# Side-chain replacements in a minibinder for the lectin R40G3

The target is the ricin B-like lectin R40G3 from Petrosaviidae, possibly a single domain of the full protein. The site is largely loops, mixing aromatic and aliphatic side chains with charges of both signs.

Target sequence: MSFFGHHHHREDVPPPAYSPASHPVPYDGEFTRNPTVRIFTKAEENYSLTIRDGEVVLAPANPRDEYQHWYKDFRWGSKVKDEEGLPAFALINKVTGQTIKHSLGPTHPVRLVAFNPDYLDESILWTESHDTGEGFRCIRMVNNIRLNFDAFHGDKDHGGVHDGTTVVLWEWLKGKNQQWKITPY

Starting binder, 66 residues: MYTEEEKDAMLQEFFDEYDKLKREGKIDDDEEDDENGDSLRDIIYKALRDNKFNIQSALEEYIKSQ

Backbone model:
């Protein structure tokens, strides 16, 4: 009843007829009850990962901006591990239902695709490294842990993170802009 | 002067050769702990700048400093 009553914010769609099967949506109980997380870099802790214009970017942290809320989803983590044995997870945006997908390679931005809960797709799976200092970690491709999240040009030679800084993959260069936290929001 | 994209490519090229030399045992693994902000990226970029972004010269300087 209560889920049915929330039609004012988005959906007039009758449940089965207007929710196409090709649109992967997790169980309502799974997402609506799960805590959300923010994702931020040591390079600028007052910025959080969000989606803007179809891209994954950093923006000034605002917990009231629902686009800055993500689910850290381990449904495949017992089955898929990286070469160090660490369990994989997906990062799923609370608003769009999109998940972060591996980039085309070093210096290319991470991508967004619709999350499909019924299909194991390793290209949307990540692991966190061991602690790189002060509780920060690398967020790495599950199948190539040499490539990790990098706040593009968020290093000191480029003036640091700004509103709209994209996330690319890059080899571990020990930069603060490659050290991340995923914490409750 | 080089564009940011060209500098990114040069940094990547330096790193690829650095990584190759490490795999071949010609230089030691980098063991830098967290410190006053001298990341591997900072070290590579300084070597490139000091050598006018000539990758071979920057690599030779880095290897000599080992």
């Amino acid at each position: 009843m209560s889920f049915f009553g929330h039609h004012h914010h988005r959906e007039d769609v009758p449940p089965p007829a207007y929710s196409p099967a090709s649109h992967p949506v997790p169980y309502d109980g799974e997402f609506t009850r799960n805590p959300t997380v923010r994702i931020f870099t040591k390079a600028e802790e007052n910025y959080s990962l969000t989606i803007r214009d179809g891209e994954v970017v950093l923006a000034p942290a605002n917990p009231r901006d629902e686009y800055q809320h993500w689910y850290k989803d381990f449904r495949w983590g017992s089955k898929v591990k990286d070469e160090e044995g660490l369990p994989a997870f997906a990062l799923i945006n609370k608003v769009t239902g999109q998940t972060i997908k591996h980039s085309l390679g070093p210096t290319h931005p991470v991508r967004l695709v619709a999350f499909n809960p019924d299909y194991l797709d390793e290209s949307i799976l990540w692991t966190e490294s061991h602690d790189t200092g002060e509780g920060f970690r690398c967020i790495r491709m599950v199948n190539n842990i040499r490539l990790n999240f990098d706040a593009f040009h968020g290093d000191k030679d480029h003036g640091g993170v700004h509103d709209g800084t994209t996330v690319v993959l890059w080899e571990w260069l020990k930069g603060k802009n490659q050290q991340w936290k995923i914490t409750p929001y | 002067m080089y564009t940011e994209e060209e500098k990114d490519a040069m940094l990547q090229e330096f790193f690829d050769e650095y990584d190759k030399l490490k795999r071949e045992g010609k230089i030691d693994d980098d063991e830098e702990d967290d410190e006053n902000g001298d990341s591997l990226r900072d070290i590579i970029y300084k070597a490139l700048r000091d050598n006018k972004f000539n990758i071979q010269s920057a690599l030779e300087e880095y290897i000599k400093s080992q």

Every structure and effect described here is a prediction, with no binding measurements behind it. Each candidate is built on and compared with the template, the best design so far. Replaced residues belong to the binder, and the partners they touch belong to the target.

## E4L and E32H

Glu4, in the first helix, packs against His153 and hydrogen-bonds to His158, while loop residue Glu32 has no steady partner. What do leucine and histidine do here?

Result: The candidate badly underperforms in silico, with no reliable pose. Leucine's inability to form that hydrogen bond may contribute.

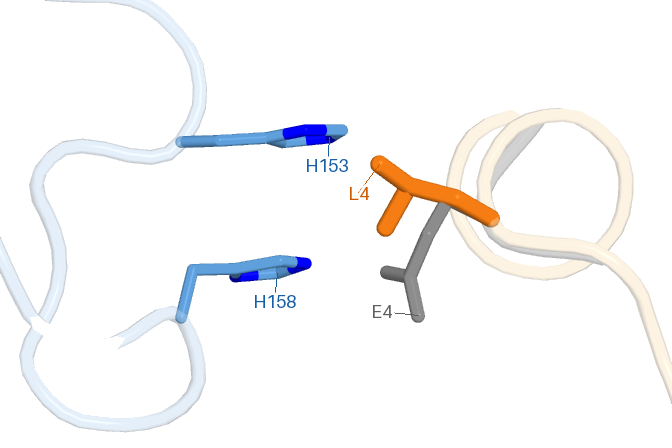
E4L near His153 and His158, overlaid on the template's pose, with the old side chain gray, the new one orange and target residues blue. Each close-up shows one of several predicted models, with close polar atoms joined by dashes; the text counts only contacts that most of the models share.

## E32Q and R41A

Glu32 lacks a partner, while Arg41, in the second helix, salt-bridges Asp155 and meets Leu173 through packing and a backbone hydrogen bond. How do glutamine and alanine fare?

Result: The pair is computed to be highly unfavorable, and placement becomes uncertain. Alanine probably leaves too little side chain for packing.

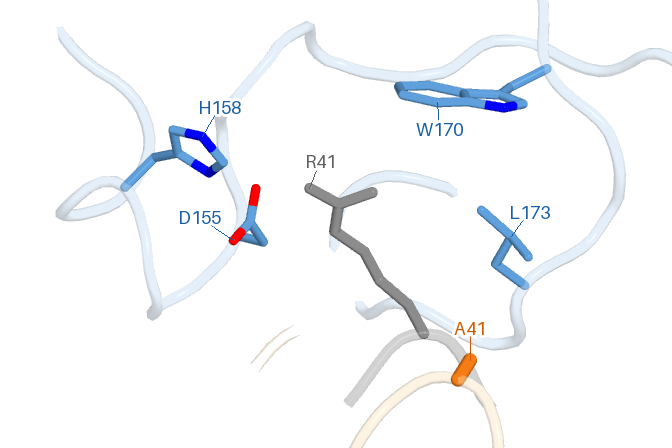
R41A overlaid near Asp155 and Leu173.

## E32D and L40F

Leu40 opens the second helix, packing on Leu173 and Lys174 and bonding to Leu173 backbone to backbone. What if it becomes phenylalanine while the unpartnered Glu32 shortens?

Result: This is expected to hurt, and no dependable pose emerges. The ring may fit poorly against the target's loop.

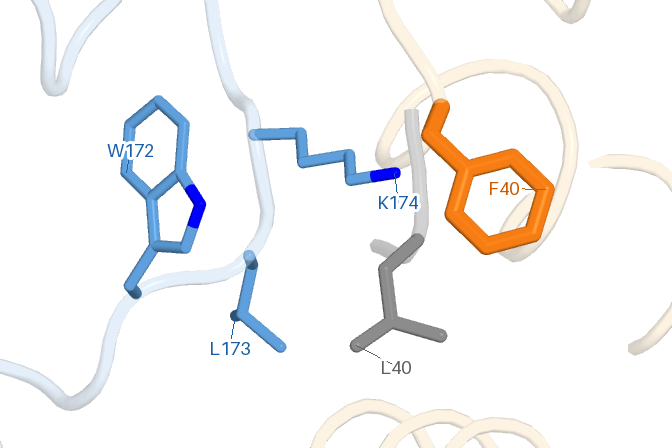
L40F near Leu173 and Lys174.

## D16T and D33E

Asp16, in the first helix, sits close to the like-charged Glu171, and loop residue Asp33 touches nothing consistently. What follows from threonine and glutamate?

Result: The replacements are predicted to boost binding, and the candidate becomes the template. Neither new residue has a steady contact, and binder Leu40 loses Lys174. Relief of charge repulsion is a plausible explanation.

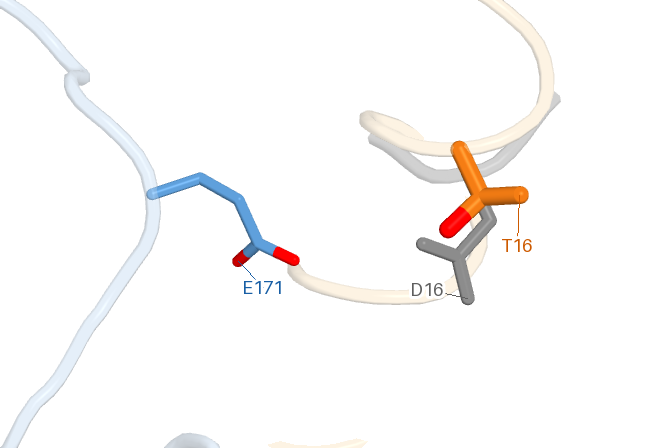
D16T near Glu171.

## D8M, L11F and F15K

Along the first helix, Asp8 hydrogen-bonds to His153 and touches Trp170, Leu11 packs on Trp170 and Leu173, and Phe15 on Glu171 and Leu173. What happens when all three change?

Result: Predicted binding diminishes sharply, leaving no trustworthy pose. A lost hydrogen bond and altered packing could both matter.

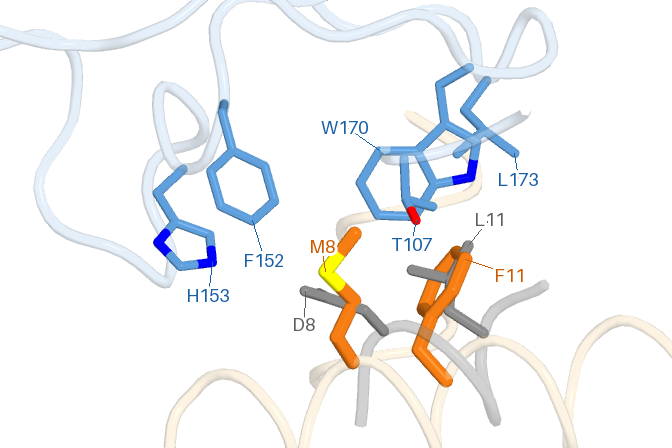
D8M and L11F near His153, Trp170 and Leu173.

## D8L and Q12T

Asp8 engages His153 and Trp170, and Gln12, a turn later, rests on Pro106 and Trp170. How do leucine and threonine compare?

Result: This candidate underperforms by a wide margin in silico and cannot be placed reliably. Leucine, like methionine, lacks the carboxylate that bonds to His153.

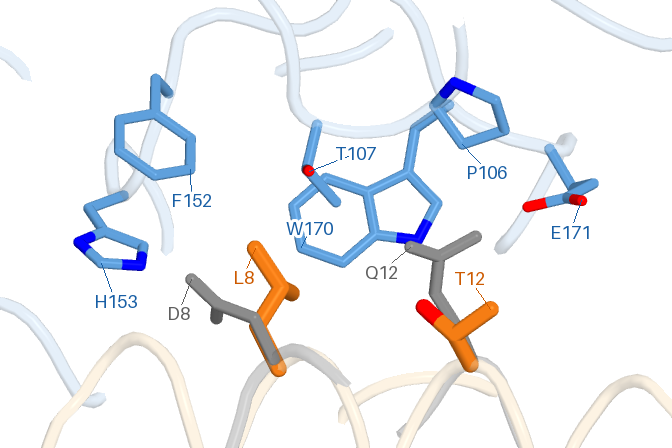
Q12T and D8L overlaid near Pro106, His153 and Trp170.

## F15G, E31G and R41F

Phe15 covers Glu171 and Leu173, and loop residue Glu31 grazes Lys174. Arg41 now salt-bridges Asp150 and touches Asp155 and Leu173. What do two glycines and a phenylalanine bring?

Result: They are expected to hurt greatly, and the pose is unresolved. Glycine can weaken a helix, and phenylalanine offers the target's aspartates no countercharge.

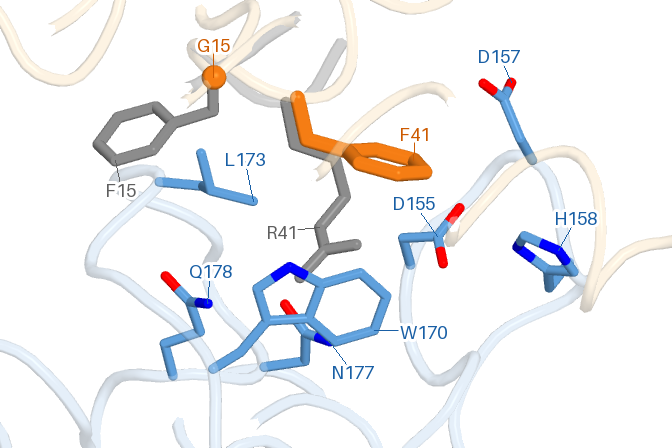
R41F and F15G overlaid near Asp155, Trp170 and Leu173.

## E4K, R41L and R49I

Glu4 bonds to His158, while Arg41 and Arg49, both in the second helix, pair with Asp150 and Asp157 respectively. What comes of replacing these charges?

Result: The combination is computed to be very unfavorable, with no convincing pose. Giving up both arginines beside an acidic patch is a likely cost.

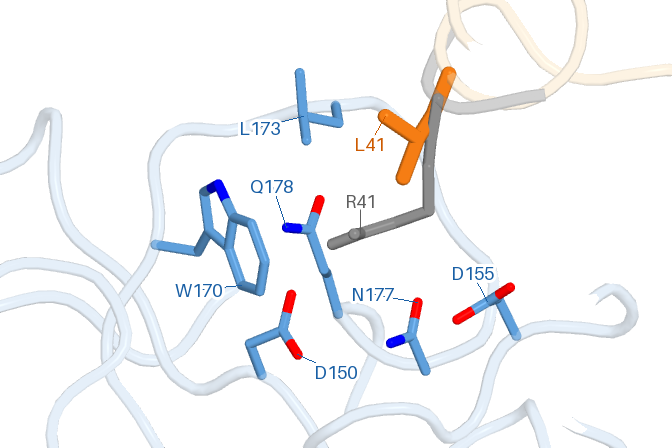
R41L overlaid near Asp150, Asp155 and Leu173.

## D8V, E31R and R41L

Asp8 bonds to His153, Glu31 brushes Lys174, and Arg41 pairs with Asp150. How do valine, arginine and leucine perform?

Result: A steep drop in binding is predicted, again without a settled pose. Positions 8 and 41 both lose side-chain hydrogen bonding, which may explain it.

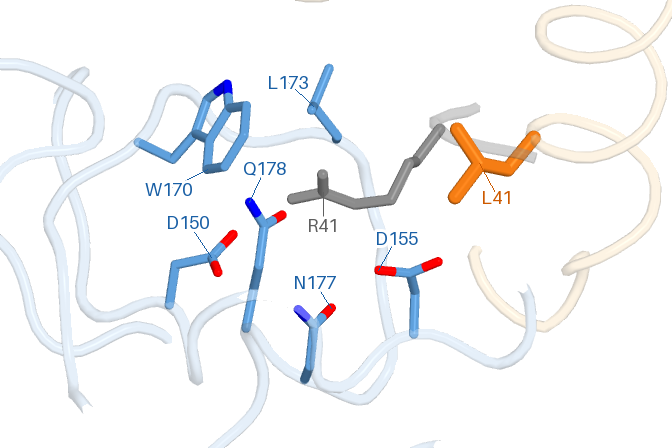
R41L overlaid near Asp150, Trp170 and Leu173.

## Q12F, F15L and Y45L

Gln12 touches Pro106 and Trp170, Phe15 touches Glu171 and Leu173, and Tyr45, in the second helix, leans on His158. What does this hydrophobic set do?

Result: It underperforms heavily in silico, and its position is unclear. Phenylalanine might crowd Trp170, though no replacement is tested alone.

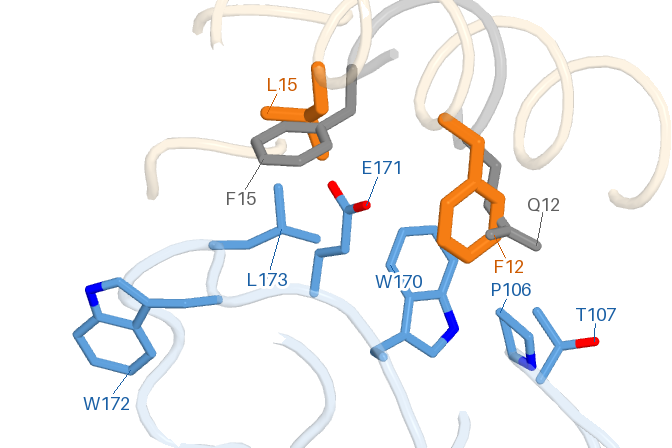
Q12F and F15L near Pro106, Trp170 and Leu173.

## L11N, F15Y and L40M

Leu11, Phe15 and Leu40 all pack on Leu173, with Leu11 also reaching Trp170. What is the effect of changing them together?

Result: The changes are expected to hurt considerably, and no firm pose is found. Polar asparagine is probably a poor match for this hydrophobic patch.

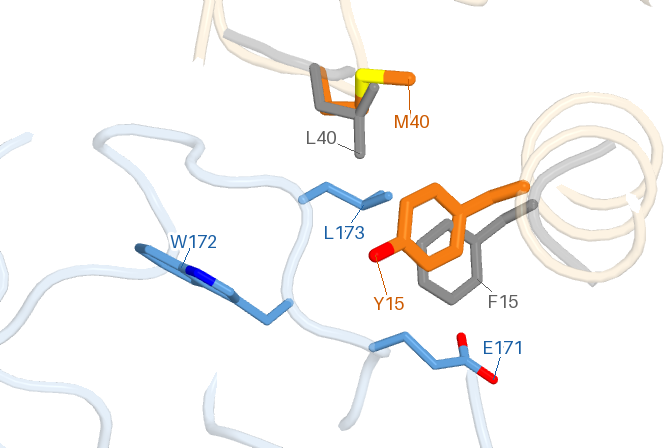
F15Y and L40M overlaid near Glu171, Trp172 and Leu173.

## Q12A, D19N and E32L

Gln12 lies against Pro106 and Trp170, whereas Asp19, in the first helix, and Glu32 have no steady contacts. How do alanine, asparagine and leucine fare?

Result: The candidate outperforms the template in silico and takes its place. In a shifted pose, Ala12 only grazes Trp170 and Asn19 brushes Lys174, while Leu32 packs on Thr132, Trp172 and Lys174. Binder Glu33 gains a salt bridge to Lys42, though Leu40 loses its backbone bond to Leu173. The new hydrophobic foothold at position 32 may outweigh such losses.

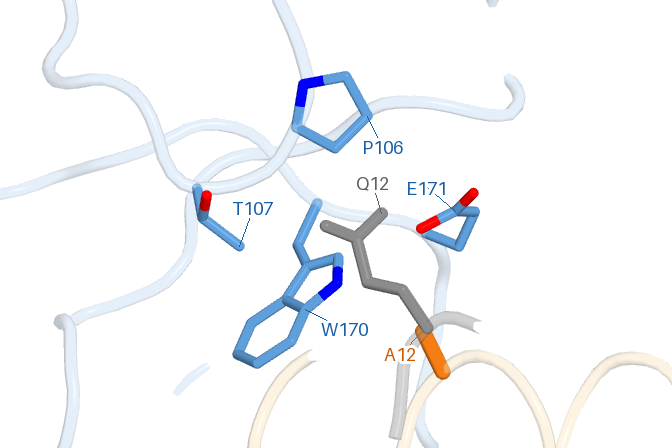
Q12A near Pro106 and Trp170.

## A9E and R41Q

Ala9, in the first helix, has no partner, and Arg41 now salt-bridges Asp155 and packs on Gly175. What do glutamate and glutamine change?

Result: They are predicted to diminish binding substantially. Glu9 makes no steady contact, and Gln41 packs on Leu173 and Gly175 without the salt bridge. Leaving Asp155 unpaired may be the cost.

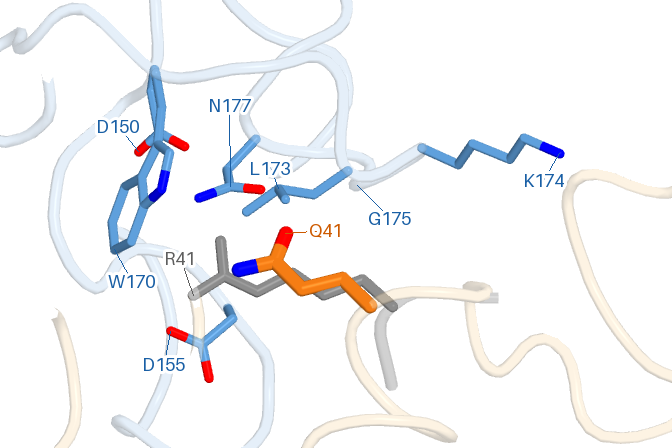
R41Q near Asp155, Leu173 and Gly175.

## F15M, L32E and Y45N

Phe15 packs on Leu173 and Lys174, Leu32 on Thr132, Trp172 and Lys174, and Tyr45 on Asp157 and His158. What follows from methionine, glutamate and asparagine?

Result: The set is computed to be strongly unfavorable. The pose moves, Met15 keeps only Leu173, Glu32 disengages and Asn45 hardly reaches Asp157. The lost packing fits a useful role for Leu32, without proving it.

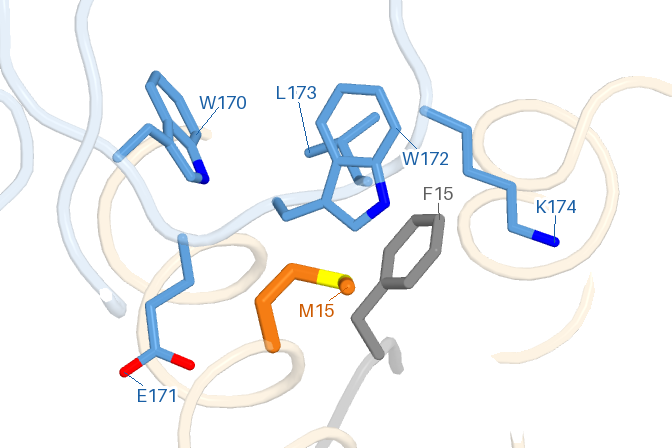
F15M near Leu173 and Lys174.

## L40E and R49L

Leu40 rests on Lys174, and Arg49 salt-bridges Asp157. What if the first gains a charge and the second loses one?

Result: This is expected to hurt severely, and the binder has no well-defined placement. Leucine cannot pair with Asp157, and glutamate may disrupt packing at position 40.

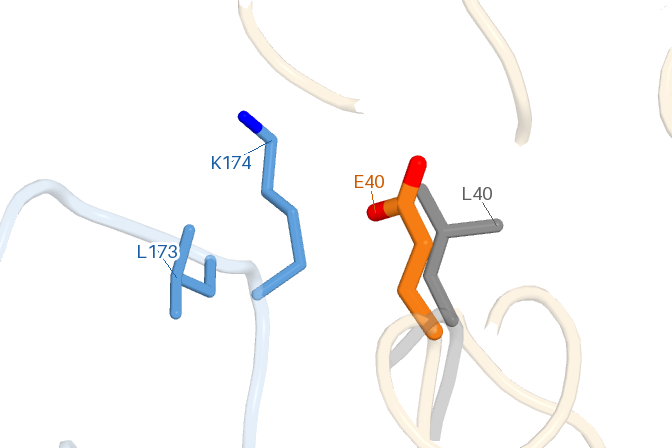
L40E overlaid near Leu173 and Lys174.

## F15S, R41Q and Y45R

Phe15 packs on Leu173 and Lys174, Arg41 pairs with Asp155, and Tyr45 touches Asp157 and His158. How do serine, glutamine and arginine compare?

Result: Together they are predicted to boost binding, making this the new template. The pose shifts, and Ser15 meets Glu171 and Leu173. Gln41 hydrogen-bonds to Asn177 and, backbone to backbone, to Leu173, while Arg45 takes over the Asp155 salt bridge. That handover may explain why R41Q fares better here than alongside A9E.

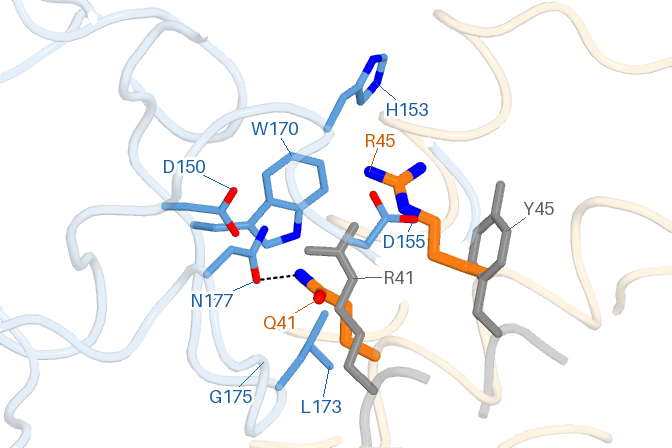
R41Q and Y45R near Asp155, Leu173 and Asn177.

## A12G, R45I and R49K

Ala12 now packs on Trp170, Arg45 pairs with Asp155 and touches Asp157 and His158, and Arg49 pairs with Asp157. What do these smaller residues do?

Result: In silico, the candidate greatly underperforms. Lys49 preserves its salt bridge, but Ile45 merely packs on the aspartates and Gly12 scarcely meets Trp170. Asp155 again loses its countercharge, a likely contributor.

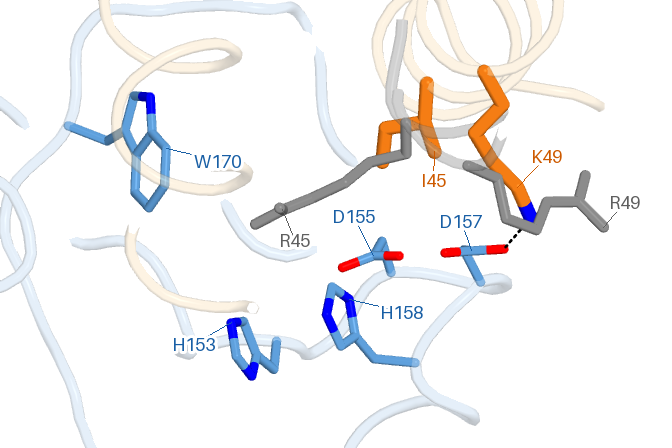
R45I and R49K near Asp155, Asp157 and His158.

## N19A and Q41K

Asn19 now hydrogen-bonds to the Trp172 backbone, and Gln41 bonds to Asn177 and the Leu173 backbone while packing on Gly175. How do alanine and lysine fare?

Result: The pair is computed to be highly unfavorable, with no credible pose. Losing both amides probably removes hydrogen bonds that position the binder.

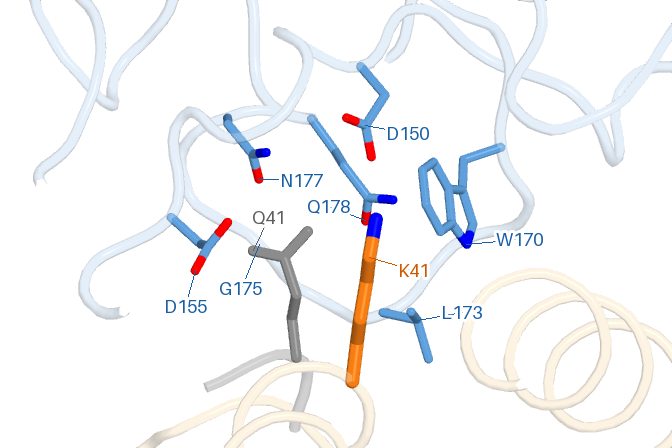
Q41K overlaid near Asp155, Leu173 and Asn177.

## The overall best design

The best design carries Q12A, F15S, D16T, D19N, E32L, D33E, R41Q and Y45R. It far outperforms the start in silico, and its interface is predicted with confidence.

Final sequence: MYTEEEKDAMLAEFSTEYNKLKREGKIDDDELEDENGDSLQDIIRKALRDNKFNIQSALEEYIKSQ

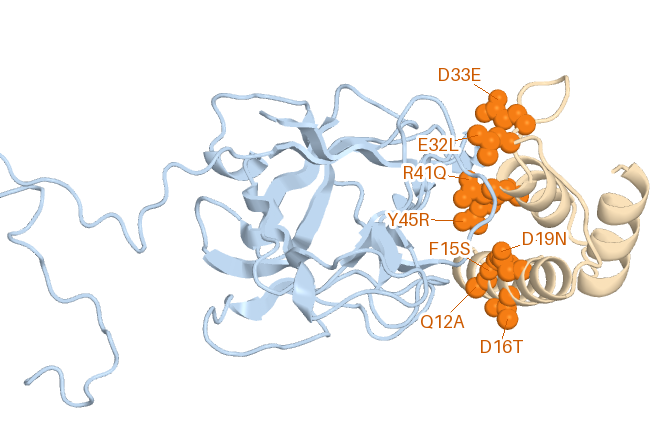
The final complex, with the target pale blue, the binder pale orange and side chains that differ from the start as orange spheres.

## What this target wants from a binder

The predictions favor hydrophobic packing on the target's stretch from Trp170 to Lys174. Binder Leu11 and Ala12 meet Trp170; Leu11, Phe14 and Leu40 cover Leu173; and Leu32 rests on Trp172 and Lys174.

Around that patch, they favor hydrogen-bonding side chains: binder Glu4 and Asp8 for the target's His158 and His153, Thr16 for Glu171, Asn19 for the Trp172 backbone, and Gln41 for Asn177. Charges are best matched, with binder Arg45 and Arg49 facing Asp155 and Asp157, and binder Asp29, Glu33 and Asp38 facing Lys174, Lys176 and Lys156.

The predictions argue against an acid beside the target's Glu171, hydrophobic replacements at binder positions 4, 8, 41 and 49, and leaving the target's aspartates without a positive partner. Because every candidate combines replacements, these preferences for single positions remain inferences.